User: Which surface of the target does this binder cover? The target is a TIGR03067 domain-containing protein from an Acidobacteriota bacterium, and the binder is a 72-residue helical minibinder.

Target: MKRVLLAAVMSVMCGVLSGSAQEDVTGSWAMEITNPLGLTNKVALVLEQDGETVTGMAGDTPLEGSVDGGDIVMAYDVPETQVGPMTLTFEGTVDGSSMEGAVTFGHFASGTWTAAKEE

Starting binder: SALIEYAKKAAKDPKLRKELQKQLPDYIKRYRELEKAVKEGKGDEEELEELREIVGLSVVFFMFLKNQQDNQ

Structure prediction before any mutation:
């Protein structure tokens, strides 16, 4: 009776606690960006999260974004391309030490990205 | 599409890569002129989309190629 009751309470509490929780992306990440031609770039991400707000650096470039549950959006500007300044926008999902999703290169092209957390 | 396949070939062939790099400024100029014309209601939107794709794939290709050279 008491052992069965404790197991039932633990199950209910685990069910409630396993609801949607905000992922924490604070830290250093190794990002790989793949363009539609199949070429990859590696970018060091250093992210800091405060609530839903994400700030940080992509390489030497300031980056801003947000996290909502397991969804992340980030963007940074490449100041000089052959067509002028270009914003790279990253949309994806966070799963613990991994992130993945789609990236846009201004209004010109789209690709994919992944990131793996480092120490 | 034929354009994506051409860009993939240029990624693997230094001669095609150099030829694309030489032509890219003219493609960008044509793209910007057509973009302005379309904004003014004068240009062909389908032609603009084709030029946007050419320019976009080319710019992204050289952006990534430059980064790979700098990282090696």
């Amino acid at each position: 009776m008491k052992r069965v009751l404790l197991a039932a309470v633990m199950s209910v509490m685990c069910g409630v606690l396993s609801g949607s929780a905000q992922e924490d992306v604070t830290g250093s990440w190794a990002m790989e960006i793949t363009n539609p031609l199949g070429l990859t770039n590696k970018v060091a991400l250093v992210l800091e999260q405060d609530g839903e707000t994400v700030t940080g650096m992509a390489g030497d470039t300031p980056l801003e974004g947000s996290v909502d549950g397991g969804d992340i959006v980030m963007a940074y500007d490449v100041p000089e391309t052959q067509v002028g300044p270009m914003t790279l926008t990253f949309e994806g999902t966070v799963d613990g030490s991994s992130m993945e999703g789609a990236v846009t290169f201004g209004h010109f092209a789209s690709g994919t990205w992944t990131a793996a957390k480092e120490e | 599409s034929a354009l994506i396949e051409y860009a993939k070939k240029a990624a693997k062939d230094p001669k095609l890569r150099k030829e694309l790099q030489k032509q890219l400024p003219d493609y960008i100029k044509r793209y910007r002129e057509l973009e302005k014309a379309v904004k003014e209601g004068k240009g062909d939107e389908e032609e603009l989309e084709e030029l946007r794709e050419i320019v976009g794939l080319s710019v992204v290709f050289f952006m990534f190629l430059k980064n790979q050279q700098d990282n090696q």

Expert: It covers strands carrying target N35, L39, T40, N41 and F105, plus loop residues P36, L37, Q82, V83 and the neighborhood of H107 and F108. Every structure and binding outcome here is computed, not measured. The starting binder is the current lead, and each design mutates whichever lead then stands.

User: Binder K8 touches target L37, L24 touches target Q82, F61 touches target L37 and L39, and F62 grazes Q82. What is expected of K8->Q, L24->A, F61->N and F62->L together?

Expert: Binding is likely much impaired. Q8 and A24 make no steady contact, N61 keeps only L37, and L62 still grazes Q82. Binder Y31 and R32 also lose their hydrogen bonds to the target. Reduced nonpolar bulk may loosen the fit, but no single mutation can be blamed.

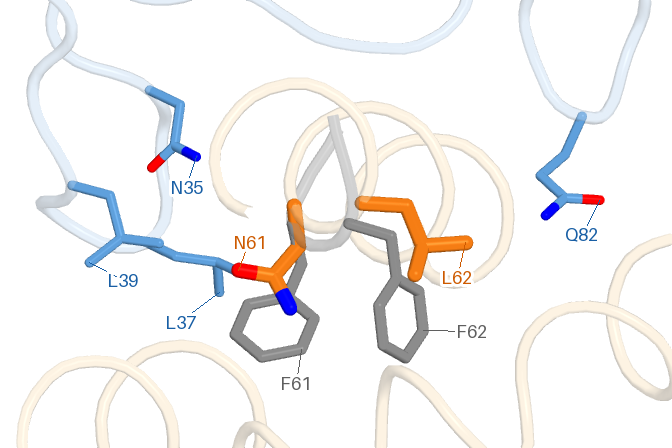
F61->N and F62->L near target L37, L39 and Q82, with old side chains gray, new ones orange and target residues blue. Dashes in these pictures mark polar contacts in a single prediction; the discussion ignores those that don't recur across predictions.

User: Binder I28, in helix 2, rests against target Q82 and V83. Is I28->A worse at binding than the current lead?

Expert: Yes, it is predicted to be far worse. A28 reaches only Q82, binder R32 shifts its hydrogen bond from the V83 backbone to that of Q82, and binder V55 leaves target F108. Alanine seems too short to hold this loop in place.

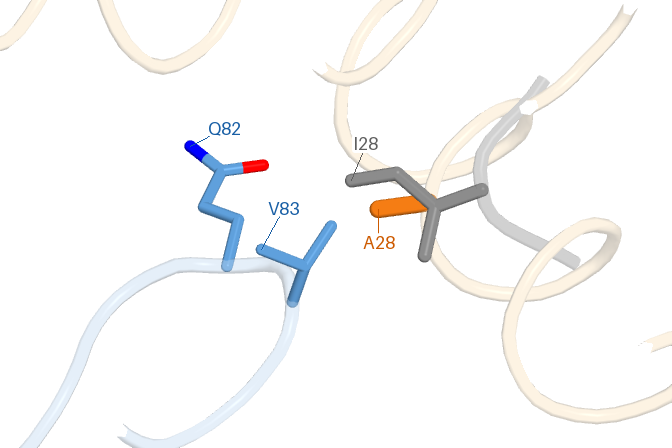
I28->A beside target Q82 and V83.

User: In helix 3, binder V55 touches target F108, while F64 lies across target I33 to N35, L39 to N41, and F105. Is V55->W with F64->W likely to be harmful?

Expert: Yes, likely harmful. W55 meets target V83 instead, and W64 keeps L39 and hydrogen-bonds to the T40 backbone. Binder Y31 and R32 lose their hydrogen bonds, suggesting that the added bulk displaces helix 2.

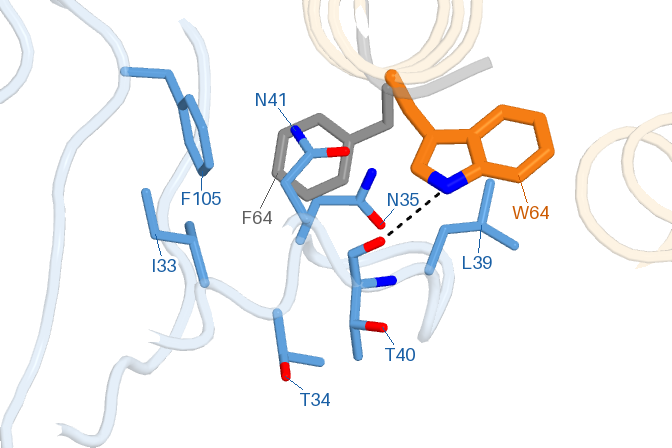
F64->W amid target N35, L39, T40, N41 and F105.

User: Binder R32 and Q68 hydrogen-bond to the backbones of target V83 and T40, respectively, V59 touches V83, and F64 spans the strands. Is binding lost with R32->K, V59->A, F64->L and Q68->M?

Expert: Yes, predicted binding declines sharply. The binder has no reliable placement, so its contacts cannot be read. Shrinking nonpolar side chains while altering hydrogen-bond donors may remove too much support at once.

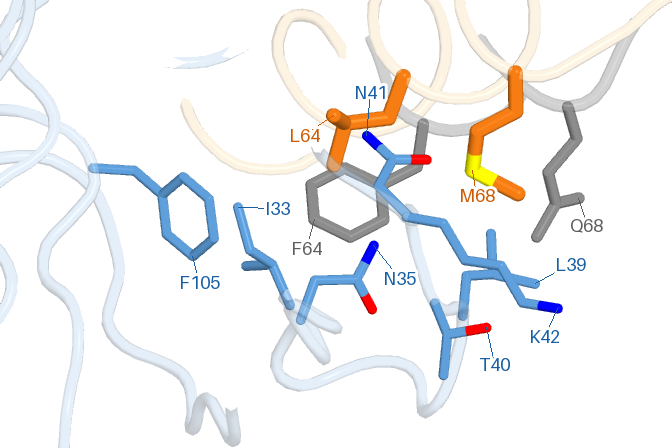
F64->L and Q68->M, overlaid on the earlier design's pose, near target L39, T40, N41 and K42.

User: Binder N71 only brushes target K42. Does the N71->T variant bind less or more avidly?

Expert: About equally, by prediction. T71 has no lasting contact, and so marginal an interaction probably leaves little to lose. The current lead stays.

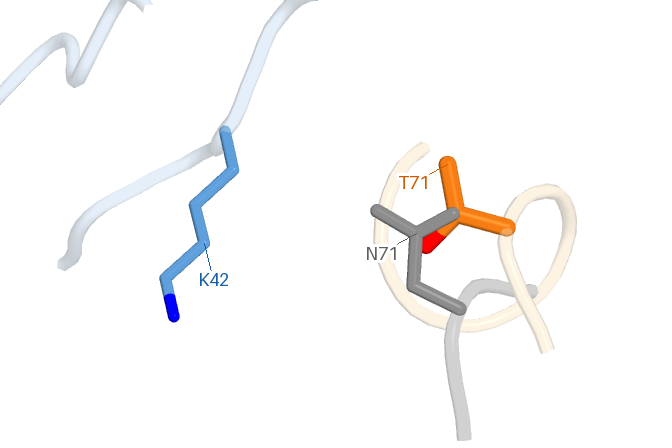
N71->T near target K42.

User: Binder R52 lies against target H107 and F108, V55 against F108, F64 on the strands and Q68 at T40. Would R52->Q, V55->F, F64->L and Q68->F make a stronger or weaker candidate?

Expert: Much weaker, the modelling suggests, with no dependable pose to inspect. Both designs containing F64->L fare badly, but their other mutations prevent pinning that on leucine.

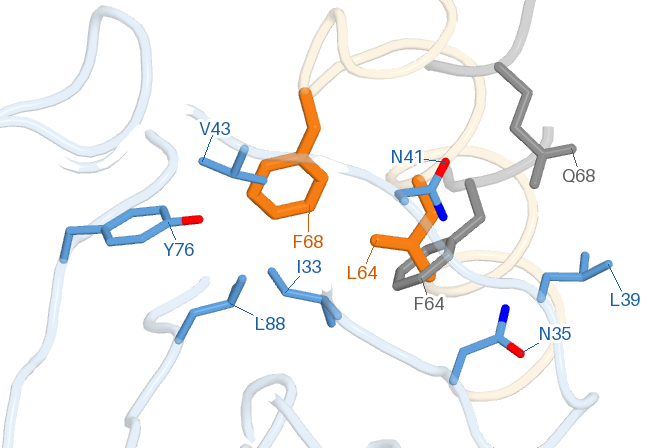
F64->L and Q68->F near target L39, N41, V43 and L88.

User: Back to binder I28, against target Q82 and V83. What is the expected outcome of I28->V?

Expert: Likely comparable to the current lead, which stays. V28 gives up Q82 but holds V83. Since alanine does the reverse, the nonpolar contact with V83 appears to be the one that matters.

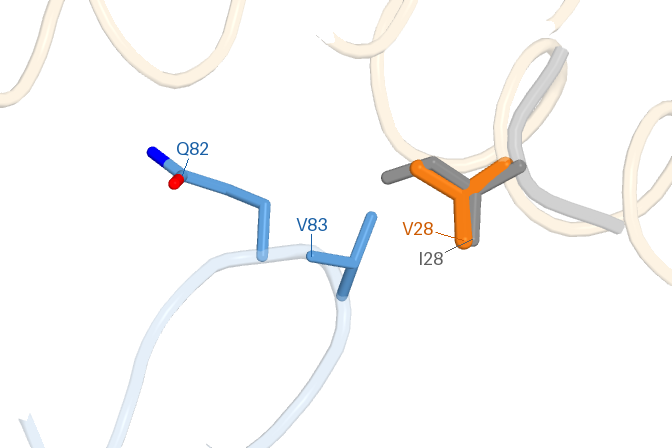
I28->V beside target Q82 and V83.

User: Binder V59 touches target V83, and F61 covers target L37 and L39. Is V59->I with F61->R worse at binding?

Expert: Yes, worse in the predictions. I59 adds target M86, while R61 retains only L37. A positive charge beside these leucines may be costly, though the larger residue at 59 could also be responsible.

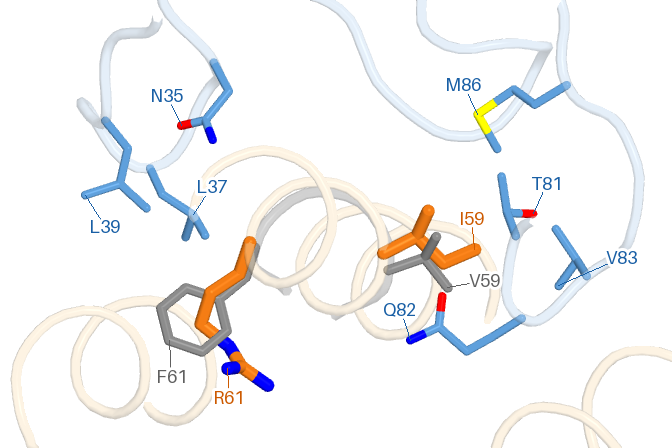
V59->I and F61->R with target L37, L39, V83 and M86.

User: Binder Q21 has no steady target contact, while F64 has its broad footprint around target L39 and N41. Is Q21->E with F64->H likely to be harmful?

Expert: No, likely beneficial, and this becomes the current lead. H64 keeps L39 and hydrogen-bonds to target N41 and the T40 backbone, although binder Q68 loses its own bond there. Histidine offers a flat ring with polar nitrogens, which plausibly suits this partly polar strand. E21 still makes no steady contact, but its share cannot be separated.

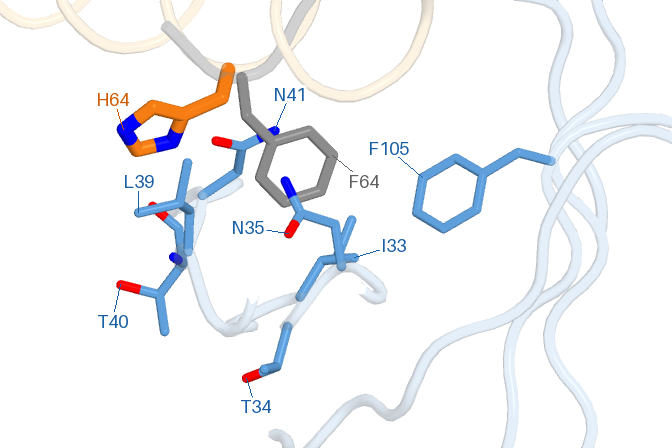
F64->H amid target N35, L39, T40, N41 and F105.

User: Binder H64 now touches target L39 and bonds to T40 and N41. Is binding lost with H64->V?

Expert: Yes, computed binding falls steeply. V64 keeps L39 but cannot form those side-chain hydrogen bonds, and binder N71 loses a bond that the current lead makes to the target K42 backbone. Valine probably lacks both the reach and the polarity.

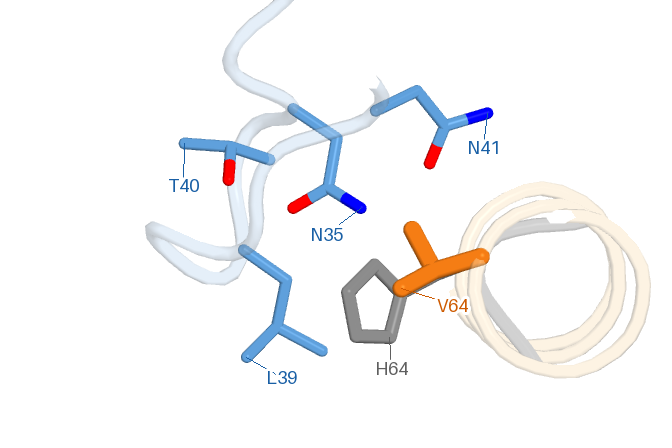
H64->V beside target L39, T40 and N41.

User: Binder R52 rests on target F108. Does R52->F bind less or more avidly?

Expert: Far less avidly, according to the model. F52 touches both target H107 and F108, so the contacts do not explain the drop. Arginine's charge or flexibility may matter.

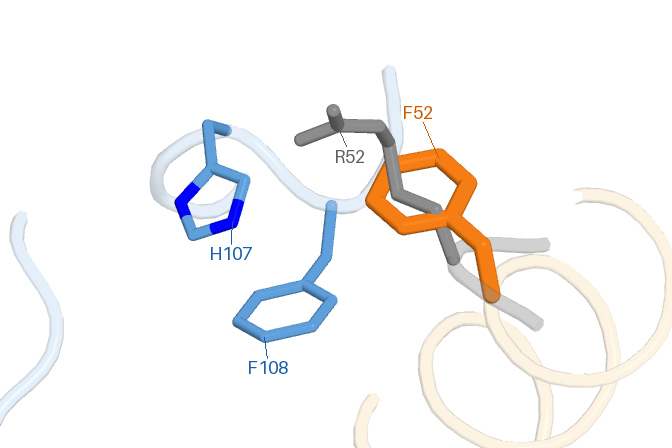
R52->F beside target H107 and F108.

User: Binder I28 touches target Q82 and V83, and V55 touches target F108. Would I28->M with V55->Y be a stronger or weaker candidate?

Expert: Weaker, the predictions suggest. M28 only grazes Q82, while Y55 reaches V83 as well as F108. Binder L24 and Y31 lose their target contacts, so a large ring at 55 may crowd helix 2, as tryptophan may have done.

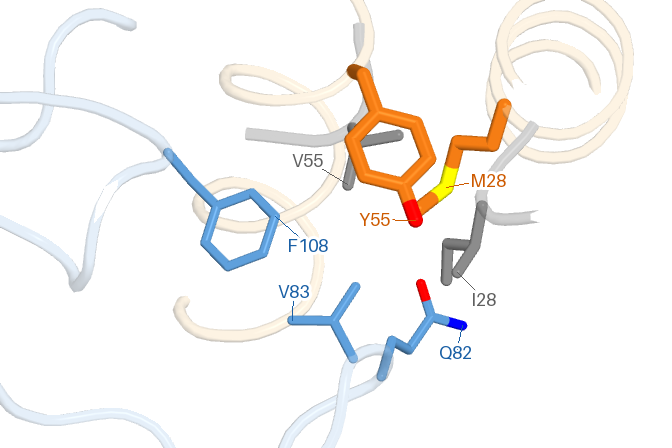
V55->Y and I28->M with target Q82, V83 and F108.

User: Binder Y31 leans on target F108, and F61 on target L37. What is expected of Y31->F with F61->E?

Expert: Binding is likely comparable, so neither is kept. F31 touches target H107 and F108, and E61 still meets L37. Unless the effects cancel, the hydroxyl at 31 and the ring at 61 both seem dispensable.

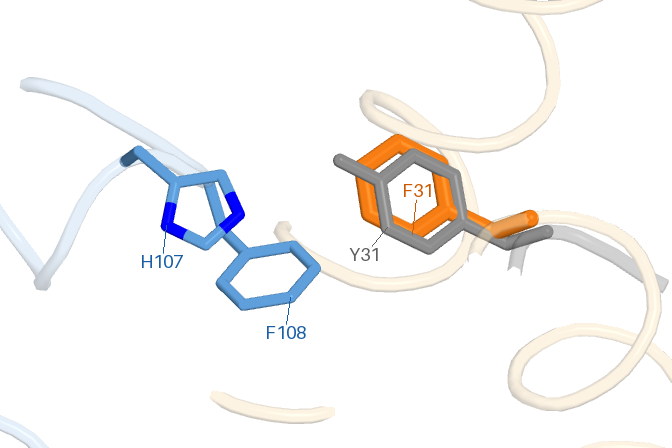
Y31->F beside target H107 and F108.

User: Take binder F61 alone, still against target L37. Is F61->L worse at binding?

Expert: No, it is predicted to be better and becomes the current lead, carrying E21 and H64 along. L61 also touches L37, and binder N71 loses its bond to target K42, so the contacts do not account for the gain. Leucine may simply nest against L37 more comfortably.

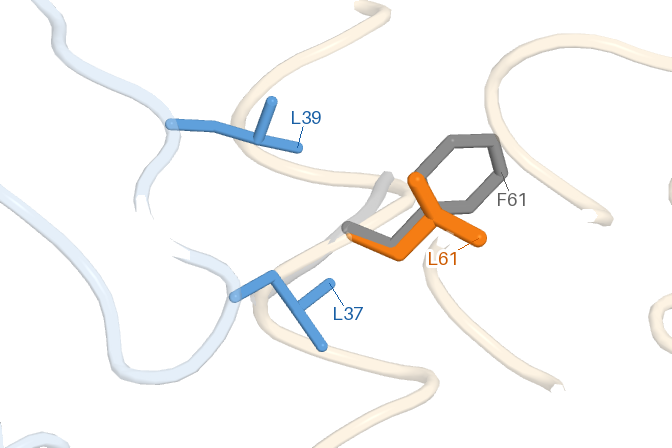
F61->L beside target L37 and L39.

User: Binder I28 touches target Q82 and V83, E35 grazes target H107, V60 sits against target N35, P36, L37 and F105, and N67 meets target N41. Are I28->M, E35->T, V60->Y and N67->L together likely to be harmful?

Expert: Yes, likely very harmful. M28 moves to target F108, T35 has no steady contact, and L67 adds target L88. Y60 trades F105 for target A109 and S110, with hydrogen bonds to N35 and the S110 backbone. Binder Y31 loses a bond to H107 and R52 leaves F108, so the new contacts may reflect a binder pushed out of position.

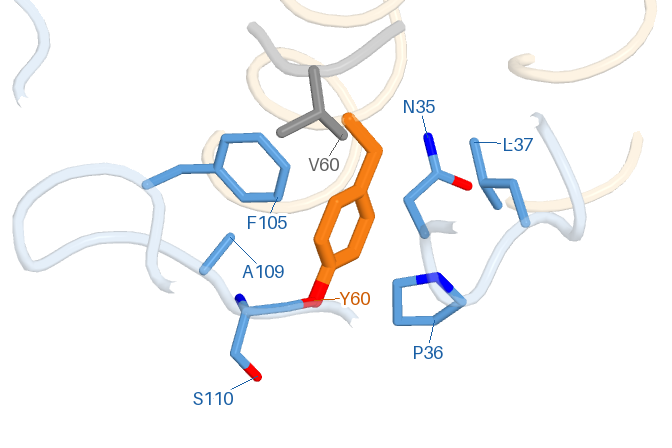
V60->Y among target N35, P36, L37, F105, A109 and S110.

User: In this lead too, binder I28 meets target Q82 and V83. Is binding lost with I28->V?

Expert: No, it is predicted to be preserved, and I28 stays. V28 again retains V83, supporting the idea that either branched side chain suffices.

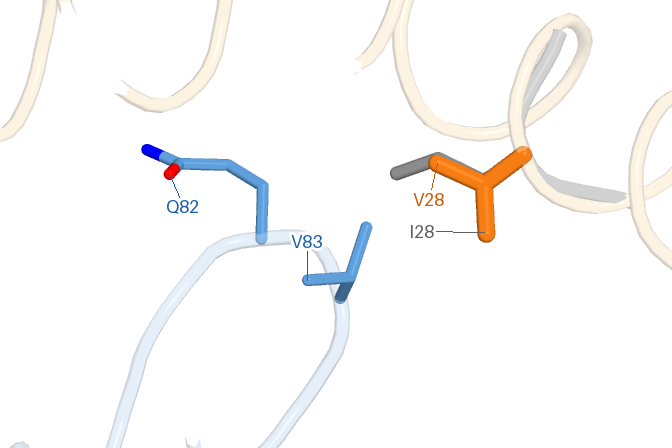
I28->V next to target Q82 and V83.

User: Binder K8 and L61 touch target L37, I28 touches target Q82 and V83, and H64 lies on target L39 and N41, bonding to N41. Does combining K8->R, I28->V, L61->F and H64->Y bind less or more avidly?

Expert: Less avidly, as modelled. R8 gains a hydrogen bond to the L37 backbone, V28 holds V83 and F61 holds L37. Y64 touches L39 and T40 but loses N41. That loss and the reversal of the helpful F61->L are plausible causes.

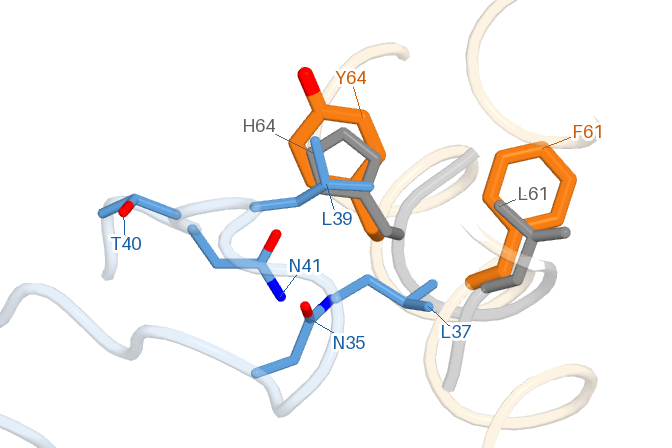
H64->Y and L61->F with target L37, L39, T40 and N41.

User: Binder L57 nestles against target P36 and L37. Would L57->W be a stronger or weaker candidate?

Expert: Weaker, by prediction. W57 keeps both partners, but binder V60 loses L37. The larger ring may fit this loop poorly, though the contacts change little.

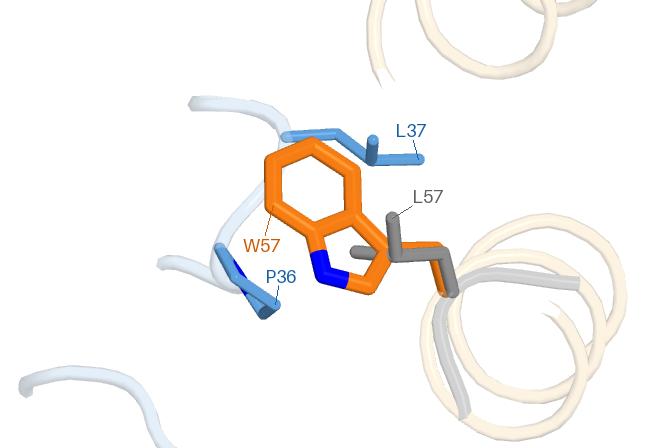
L57->W beside target P36 and L37.

User: In helix 1, binder A7 and K8 touch target L37, while binder Y6 and K29 have no steady contact. What is expected of Y6->F, A7->L, K8->Q and K29->R?

Expert: Binding is likely improved, making this the current lead. L7 lies against L37, Q8 hydrogen-bonds to its backbone, and binder I4 now reaches it too. F6 and R29 stay without steady contact. Enclosing L37 more fully may explain the gain, though no mutation is isolated and Q8 also appears in a much poorer design.

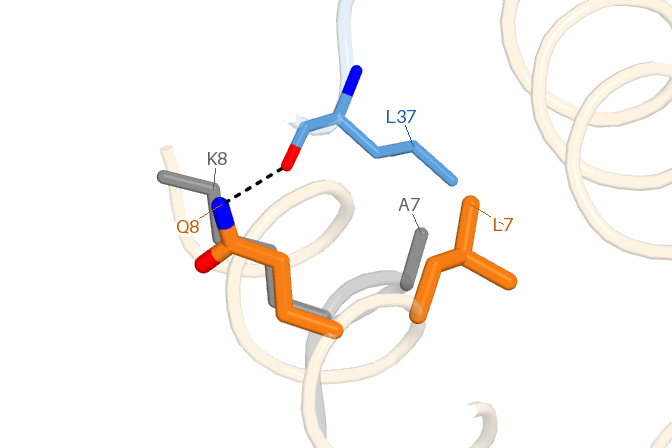
K8->Q and A7->L around target L37.

User: Which design is best overall, and what does this target want?

Expert: That last design, predicted to bind far better than the start, with a confidently modelled interface. It carries Y6->F, A7->L, K8->Q, Q21->E, K29->R, F61->L and F64->H.

Final binder: SALIEFLQKAAKDPKLRKELEKQLPDYIRRYRELEKAVKEGKGDEEELEELREIVGLSVVLFMHLKNQQDNQ

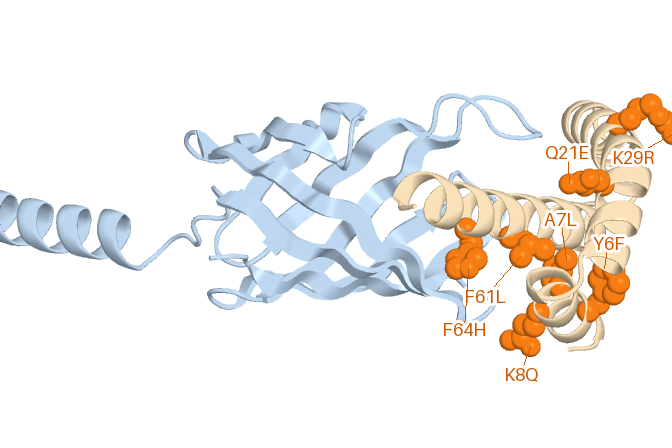
The whole final complex, with the target pale blue, the binder pale orange and side chains that differ from the start as orange spheres.

The predictions favor surrounding target L37 with aliphatic side chains at binder 4, 7, 57 and 61, with Q8 bonding to its backbone. At target N41 they favor polar partners, notably binder H64, accompanied by N67. Target V83 suits isoleucine or valine at binder 28, alongside V59 and a backbone hydrogen bond from R32. Target F108 is met by an aromatic ring at binder 31, a compact V55 and R52. Between these patches, binder V60 and M63 cover target F105.

The predictions argue against alanine at binder 28, valine at 64, phenylalanine at 52 and tryptophan at 57. Large rings at 55 and 60 also look unfavorable, though they appear only alongside other mutations.